Q: The target is a DUF4440 domain-containing protein from Xenorhabdus: MVQESVAIFALLKNLEVSLHGKKRNNADWLNMVLHDDFLEISKSGYVYTKKDVFDVLTTEIKTNFQIFSKEFSMTFFDGNIALLTYQSYEIDRTGNPFNQALRSSIWQLSLTDQWQLRFHQGTLMPV

The starting binder is a nanobody: DVQLVESGGGLVQPGGSLRLSCAASGFTLDIDAMGWFRQAPGKEREFIGAIEILGESTFYAVSVKGRFTISRDNSKNTLYLQMNSLRPEDTAVYYCAAGIYFSVKDSDYVYWGQGTLVTVSS

Predicted starting complex, target first:
């Protein structure tokens, strides 16, 4: 991995993880980070648009929500598209991981040099 | 390159409070978790609580939840452990740790401080 790719990887990991945390409720930030044609396929098979995700996250009351992530990997395409894969999980009261899912995201660099989330899919891991 | 230095330990009476600090330096871009562990004499090292740095999510062991609070000062790259309502069973050496992802297992943490002693006794 070249040094430029290392810096992009750190940036996209930061943006991805921020969508699991407090910033996901900030309308201005969320609007900037999500591509207008963003599409999500949930682990339960439903399709969500940018508007759907925006409406849910900006009205969400944040309770009992703690998502952690690990094992990030990035594949970089033609200078402006990146595939980011990782594992997400939650921690139960006794410290054991649960709701483990494999995640894939496509990030796209805009004409104004802003990385935006173009596609996200989660798949529940087998036990 | 990565260094963690704990401070703030000492002797405190039951019911008292103490704040531990962990000064961090030399973090690489992949470090995304910091946490506190403790070890009492003759016992295994015990998870206390941790924070995922980028997501700012915290998680606490049941034994300390509601009494201990983790916070972080990004400008000083310092992790804090505020300990309230201290009990004699909280007596231990407290360690700061850092890793590339959040975990409750000490074996998943890569960098460790030297520890600071907390003694809760009348």
């Amino acid at each position: 991995m070249v040094q430029e790719s290392v810096a992009i990887f750190a940036l996209l990991k930061n943006l991805e993880v921020s969508l699991h945390g407090k910033k996901r409720n900030n309308a201005d930030w969320l609007n900037m980070v999500l591509h207008d044609d963003f599409l999500e396929i949930s682990k339960s098979g439903y399709v969500y648009t940018k508007k759907d995700v925006f409406d849910v996250l900006t009205t969400e009351i944040k309770t009992n929500f703690q998502i952690f992530s690990k094992e990030f990997s990035m594949t970089f395409f033609d200078g402006n598209i990146a595939l980011l894969t990782y594992q997400s999980y939650e921690i139960d009261r006794t410290g054991n991981p649960f709701n483990q899912a494999l995640r894939s995201s496509i990030w796209q660099l805009s004409l104004t040099d802003q990385w935006q989330l173009r596609f996200h899919q989660g798949t529940l891991m087998p036990v | 390159d990565v260094q963690l230095v704990e401070s703030g330990g000492g002797l405190v009476q039951p019911g008292g409070s103490l704040r531990l600090s962990c000064a961090a330096s030399g973090f690489t871009l992949d470090i995304d978790a910091m946490g506190w562990f403790r070890q009492a004499p003759g016992k295994e090292r015990e998870f206390i609580g941790a924070i995922e740095i980028l997501g700012e999510s915290t998680f606490y062991a049941v034994s300390v939840k509601g009494r201990f609070t983790i916070s972080r000062d990004n400008s000083k790259n310092t992790l804090y452990l505020q300990m309230n309502s201290l009990r004699p069973e909280d007596t231990a050496v407290y360690y700061c740790a850092a890793g590339i992802y959040f975990s409750v297992k000490d074996s998943d943490y890569v960098y460790w401080g030297q520890g600071t002693l907390v003694t809760v006794s009348s």

How does it sit on the target?

A: The model gives it no reliable placement. All structures and binding effects here are computed estimates that only experiments could confirm. Numbering runs sequentially along each chain, not by an antibody scheme.

Q: The first trial puts Phe102Val into the binder's CDR3 loop. What happens?

A: The modelled interface deteriorates. Valine replaces an aromatic ring with a short, branched side chain, but neither design is placed firmly enough for contacts to explain the loss.

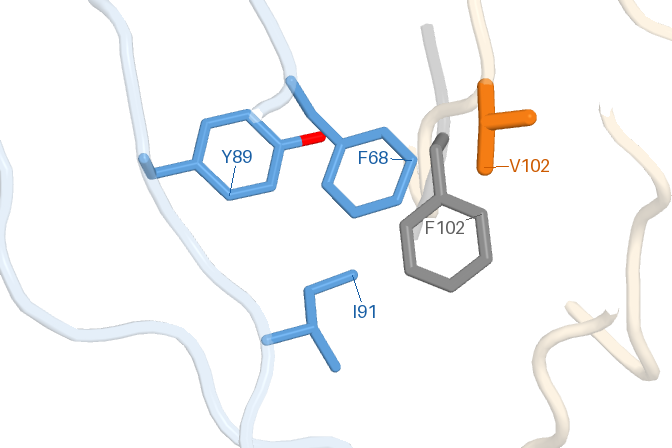
Phe102Val, with the old side chain gray, the new one orange, and target Phe68, Tyr89 and Ile91 blue. Each close-up shows one of several predicted models, with close polar atoms joined by dashes; only those that persist from model to model count as bonds in the text.

Q: What about Thr58Gln+Tyr101Trp, in CDR2 and CDR3?

A: This variant is less likely to bind than the start, by the model. Both side chains grow, but the placement stays uncertain and their effects cannot be separated.

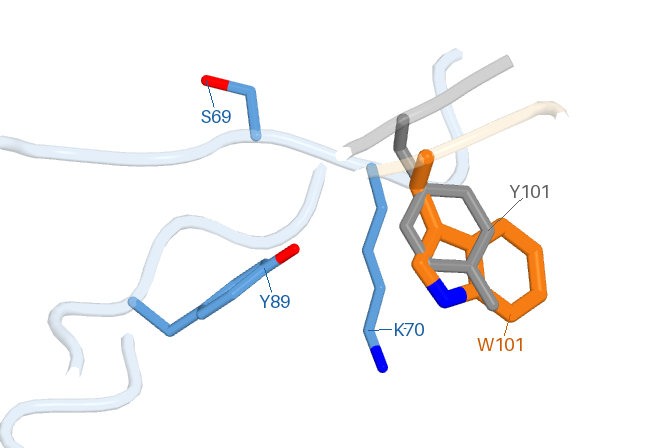
Tyr101Trp with target Ser69, Lys70 and Tyr89.

Q: And Asp30Phe+Tyr101Asp?

A: The modelled interface deteriorates again. CDR1 trades a negative charge for a ring while CDR3 does the reverse, with no dependable contacts to show which matters.

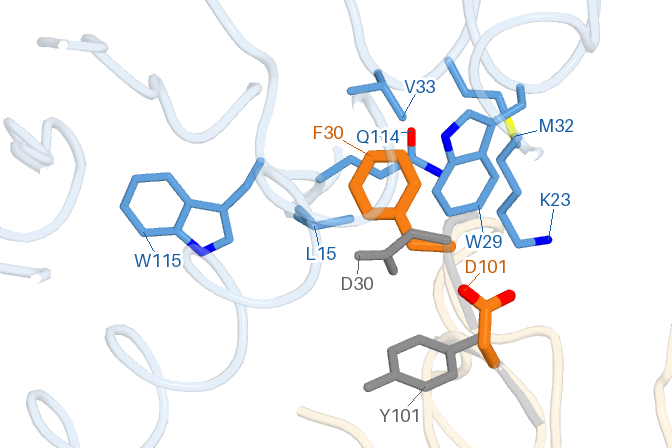
Asp30Phe+Tyr101Asp, with the old binder laid onto the new pose and target residues including Lys23, Trp29 and Trp115.

Q: How does Glu52Leu fare in CDR2?

A: By the model, binding becomes less likely. Leucine removes a charge and the side chain's ability to hydrogen bond, though the unsettled pose leaves the cause open.

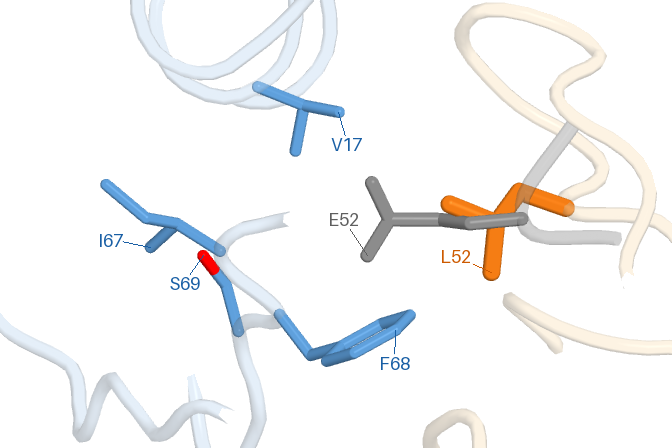
Glu52Leu with target Val17, Ile67, Phe68 and Ser69.

Q: What does Phe102Tyr do?

A: It makes the modelled interface deteriorate. No trustworthy contacts explain this, but with valine also losing, the position may prefer a ring without a polar hydroxyl.

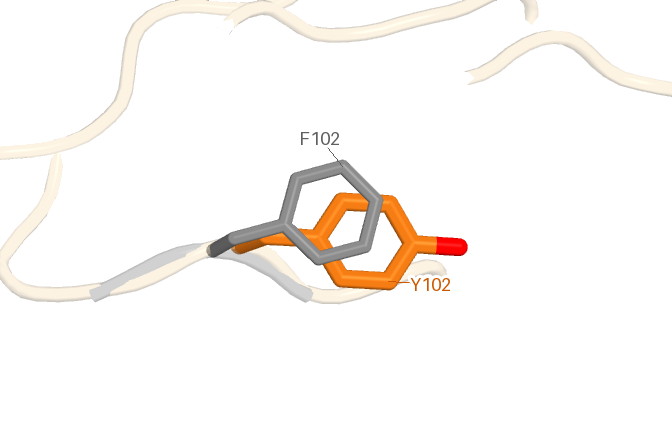
Phe102Tyr, with the old binder laid onto the new pose and no target residue close enough to draw.

Q: And Glu56Val, in CDR2?

A: The design is less likely to bind, by the model. A flexible acid becomes a compact hydrophobic residue, but without a settled placement the reason is unclear.

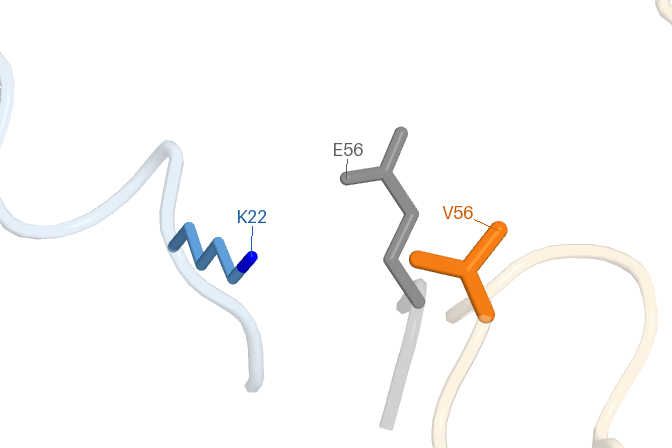
Glu56Val with target Lys22.

Q: What comes of Phe59Pro, in the same loop?

A: The modelled interface deteriorates, so the start remains the running best. Proline removes an aromatic surface and constrains the backbone; either could matter, and the pose is too uncertain to tell.

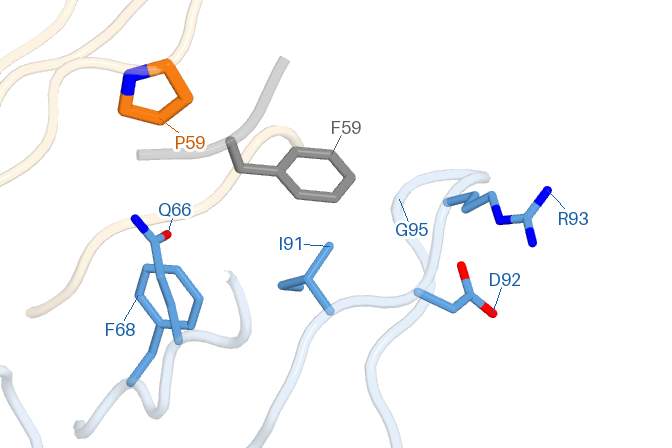
Phe59Pro with target residues including Ile91, Asp92 and Gly95.

Q: How about Ser57Asn, also in CDR2?

A: The modelled interface improves, and the binder now has a credible placement. Its Asn57 lies against target Gln66 and Phe68 and hydrogen bonds to the backbone of target Ile67. The amide probably reaches a partner that the shorter serine cannot. This becomes the running best.

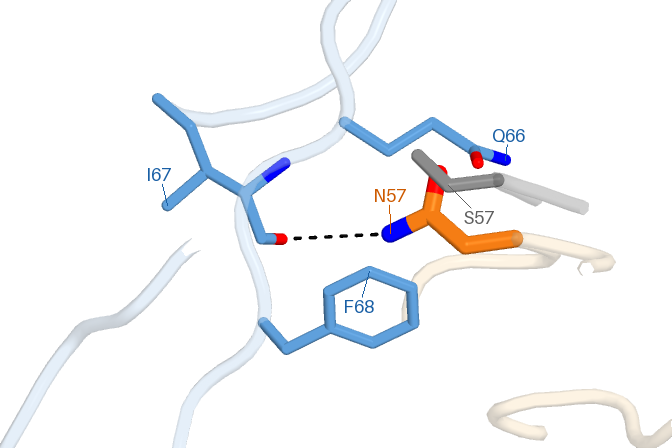
Ser57Asn with target Gln66, Ile67 and Phe68.

Q: On that background, what does Leu54Ala+Gly55Ser do in CDR2?

A: The modelled interface improves greatly. Binder Leu54 rests against target Lys13 and Val17, whereas Ala54 meets target Asn14 and Val17 and hydrogen bonds through its backbone to target Ser18. Binder Gly55 only grazes target Val17, while Ser55 sits against both it and target His20.

Elsewhere, binder Leu29 reaches target Ala10, binder Glu52 meets target Val17, and the backbone of binder Asp30 bonds to target Lys13. A smaller residue at 54 may let the loops settle closer to this target helix, but neither mutation is tested alone. Both join the running best.

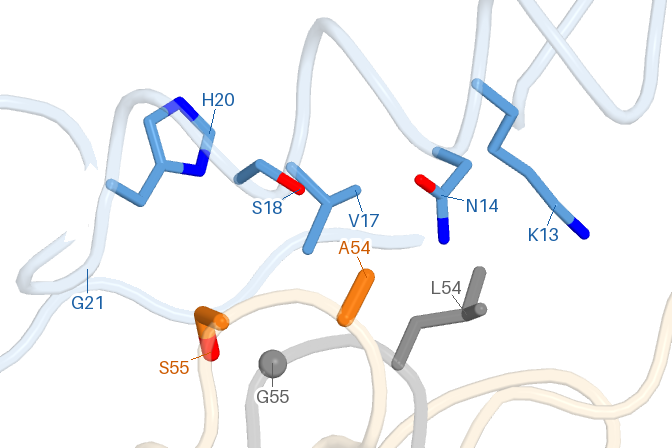
Leu54Ala+Gly55Ser with target Lys13, Asn14, Val17, Ser18 and His20.

Q: What follows from Ser55Met?

A: Binding is far less likely, by the model. The binder serine's fit against target Val17 and His20 gives way to an uncertain placement, suggesting too little room for a long side chain.

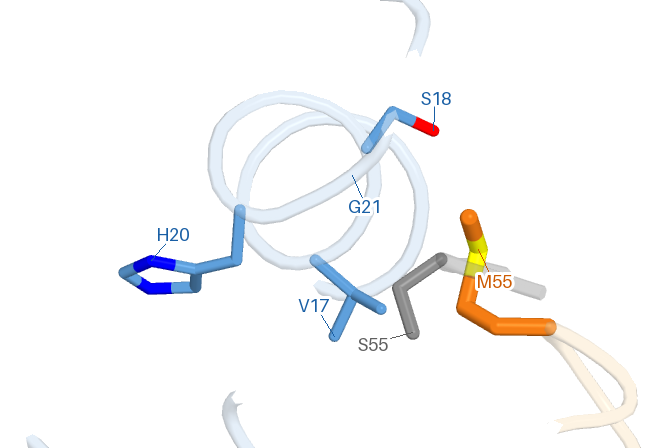
Ser55Met with target Val17, Ser18, His20 and Gly21.

Q: And Glu52His?

A: The modelled interface deteriorates sharply. Binder Glu52 touches target Val17 and Phe68 and hydrogen bonds to the backbone of target Ser69. Histidine keeps those neighbours but loses the bond, perhaps because a carboxylate suits that backbone better. Target Lys13 also exchanges its bond to binder Asp30 for a salt bridge with binder Asp32.

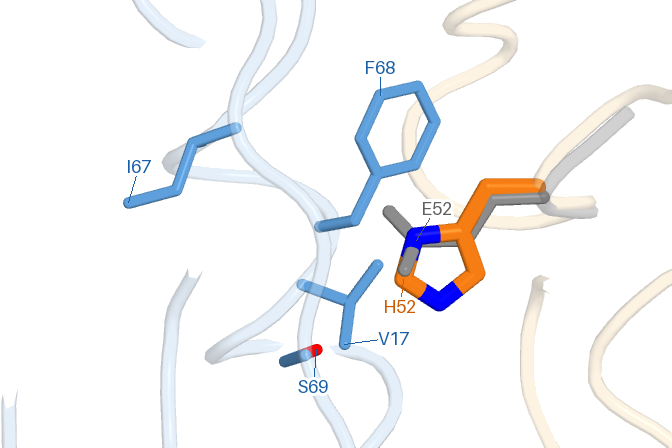
Glu52His with target Val17, Ile67, Phe68 and Ser69.

Q: What happens with Asp30Gln in CDR1?

A: The variant is much less likely to bind, by the model, and has no dependable pose. Binder Asp30 bonds to target Lys13 through its backbone, which glutamine could also do, so that contact alone does not explain it. Losing a negative charge near the lysine may contribute.

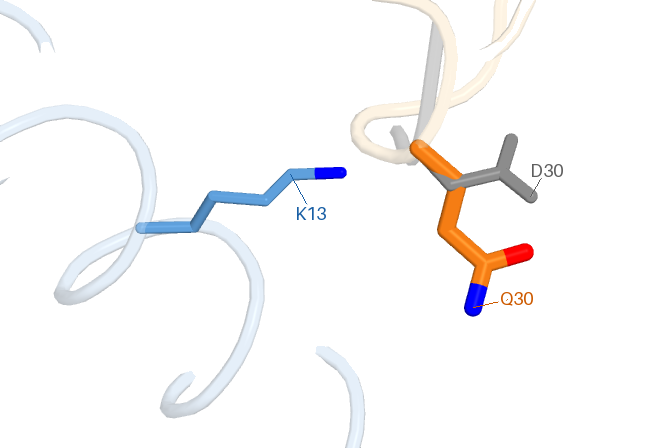
Asp30Gln, with the variant laid onto the earlier design's pose, and target Lys13.

Q: And Asp30Trp?

A: Here the modelled interface deteriorates severely. The placement becomes unreliable, and with it the backbone bond to target Lys13. Tryptophan, like glutamine, is larger and uncharged, so size or charge could be responsible.

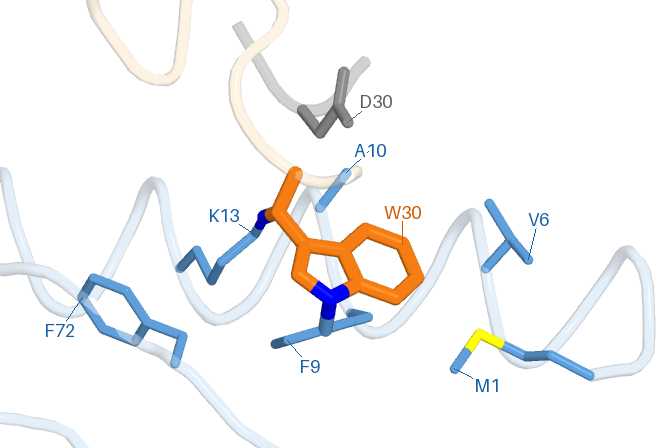
Asp30Trp with target residues including Val6, Phe9, Ala10 and Lys13.

Q: How does Ser55Asn fare?

A: By the model, it is far less likely to bind. Asparagine keeps serine's contacts with target Val17 and His20 and adds a hydrogen bond to the backbone of target Ile67. However, binder Glu52 loses its bond to target Ser69, so the extra bulk may shift the loop.

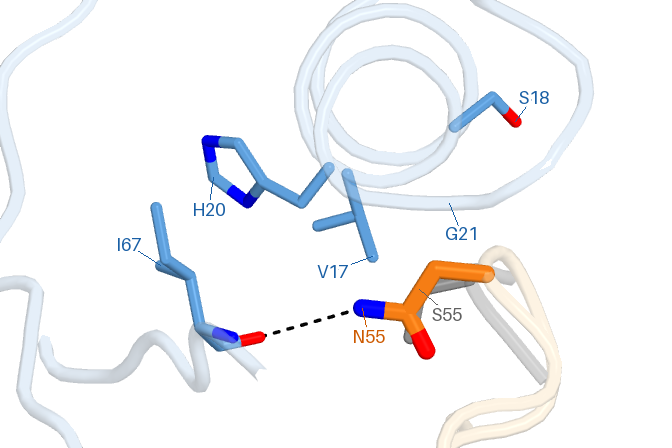
Ser55Asn with target Val17, His20 and Ile67.

Q: What about Asp30Leu+Asn57Tyr?

A: The modelled interface deteriorates greatly. In the running best, binder Asn57 bonds to the backbones of target His20 and Ile67, and binder Asp30 to target Lys13. The variant has no secure placement. Tyrosine probably cannot reproduce the compact amide's bonds, but mutations at 30 lose heavily alone, so the blame cannot be assigned.

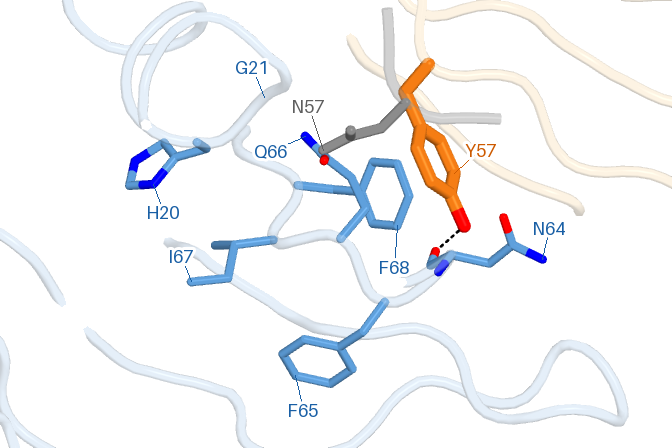
Asn57Tyr with target residues including His20, Gln66, Ile67 and Phe68.

Q: And Phe102Trp in CDR3?

A: Binding becomes much less likely, by the model. Binder Phe102 nestles among target Phe68, Tyr89 and Ile91, with its backbone bonded to that tyrosine. Tryptophan leaves the pose unresolved. Taken with valine and tyrosine, this suggests that the hydrophobic patch on these strands suits a plain phenyl ring.

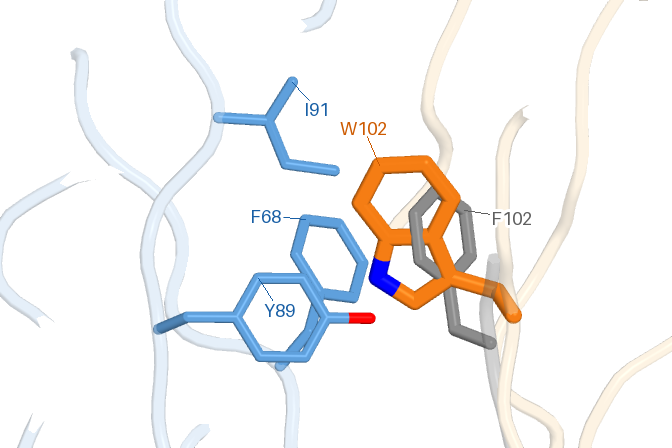
Phe102Trp, with the variant laid onto the earlier design's pose, and target Phe68, Tyr89 and Ile91.

Q: What does Ile100Ser do in that loop?

A: The modelled interface improves, and the mutation joins the running best. Binder Ile100 only brushes target Lys13, and Ser100 has no persistent target contact. That lysine now forms a salt bridge with binder Asp32 in place of its bond to binder Asp30. The benefit seems indirect: a small polar residue may leave room for the charges to pair.

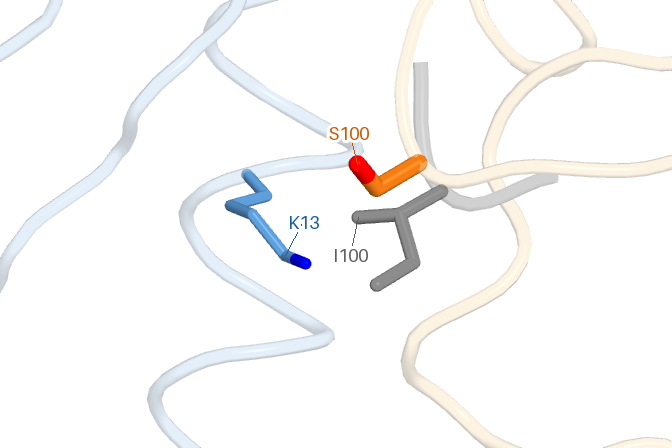
Ile100Ser with target Lys13.

Q: With that in place, what about Ser55Leu?

A: The modelled interface deteriorates steeply. Leucine keeps serine's contacts with target Val17 and His20 and reaches target Gly21, while binder Phe59 gains target Arg93. But binder Glu52 loses target Val17 and its bond to target Ser69, and binder Ala54 loses target Asn14. Bulk here again appears to displace the neighbours.

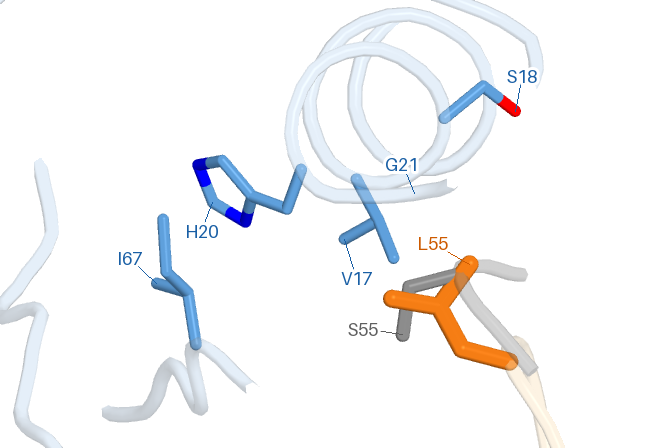
Ser55Leu with target Val17, His20 and Gly21.

Q: Which design is best overall?

A: The one carrying Leu54Ala+Gly55Ser+Ser57Asn+Ile100Ser. It has a confidently predicted interface and is far more likely to bind than the start, by the model.

Its sequence is: DVQLVESGGGLVQPGGSLRLSCAASGFTLDIDAMGWFRQAPGKEREFIGAIEIASENTFYAVSVKGRFTISRDNSKNTLYLQMNSLRPEDTAVYYCAAGSYFSVKDSDYVYWGQGTLVTVSS

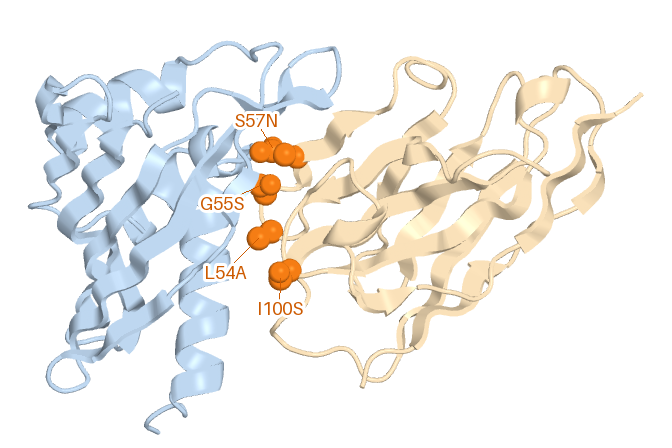
The whole final complex, with the target pale blue, the binder pale orange and the side chains that differ from the start as orange spheres.

Q: What does this target want from a binder?

A: The predictions favor a compact CDR2 fitted against target Val17 and Phe68. That means small residues at binder positions 54 and 55, alanine and serine here, with Glu52 and Asn57 supplying hydrogen bonds to the target's backbone. Binder Glu56 adds a salt bridge to target Lys22.

They also favor phenylalanine at binder positions 59 and 102, both against target Ile91, with the latter also meeting target Phe68. Around these, binder Tyr101 rests on target Lys70 and binder Leu29 on target Val6 and Ala10. Near target Lys13, the preference is for acidic binder Asp30 and Asp32 and a small polar residue at 100.

The predictions argue against anything larger than serine at binder position 55, replacing the acids at 30, 52 or 56, proline at 59, and altering the ring at 102. A new contact appears to be a poor trade when it costs binder Glu52 its hydrogen bond to the target's backbone.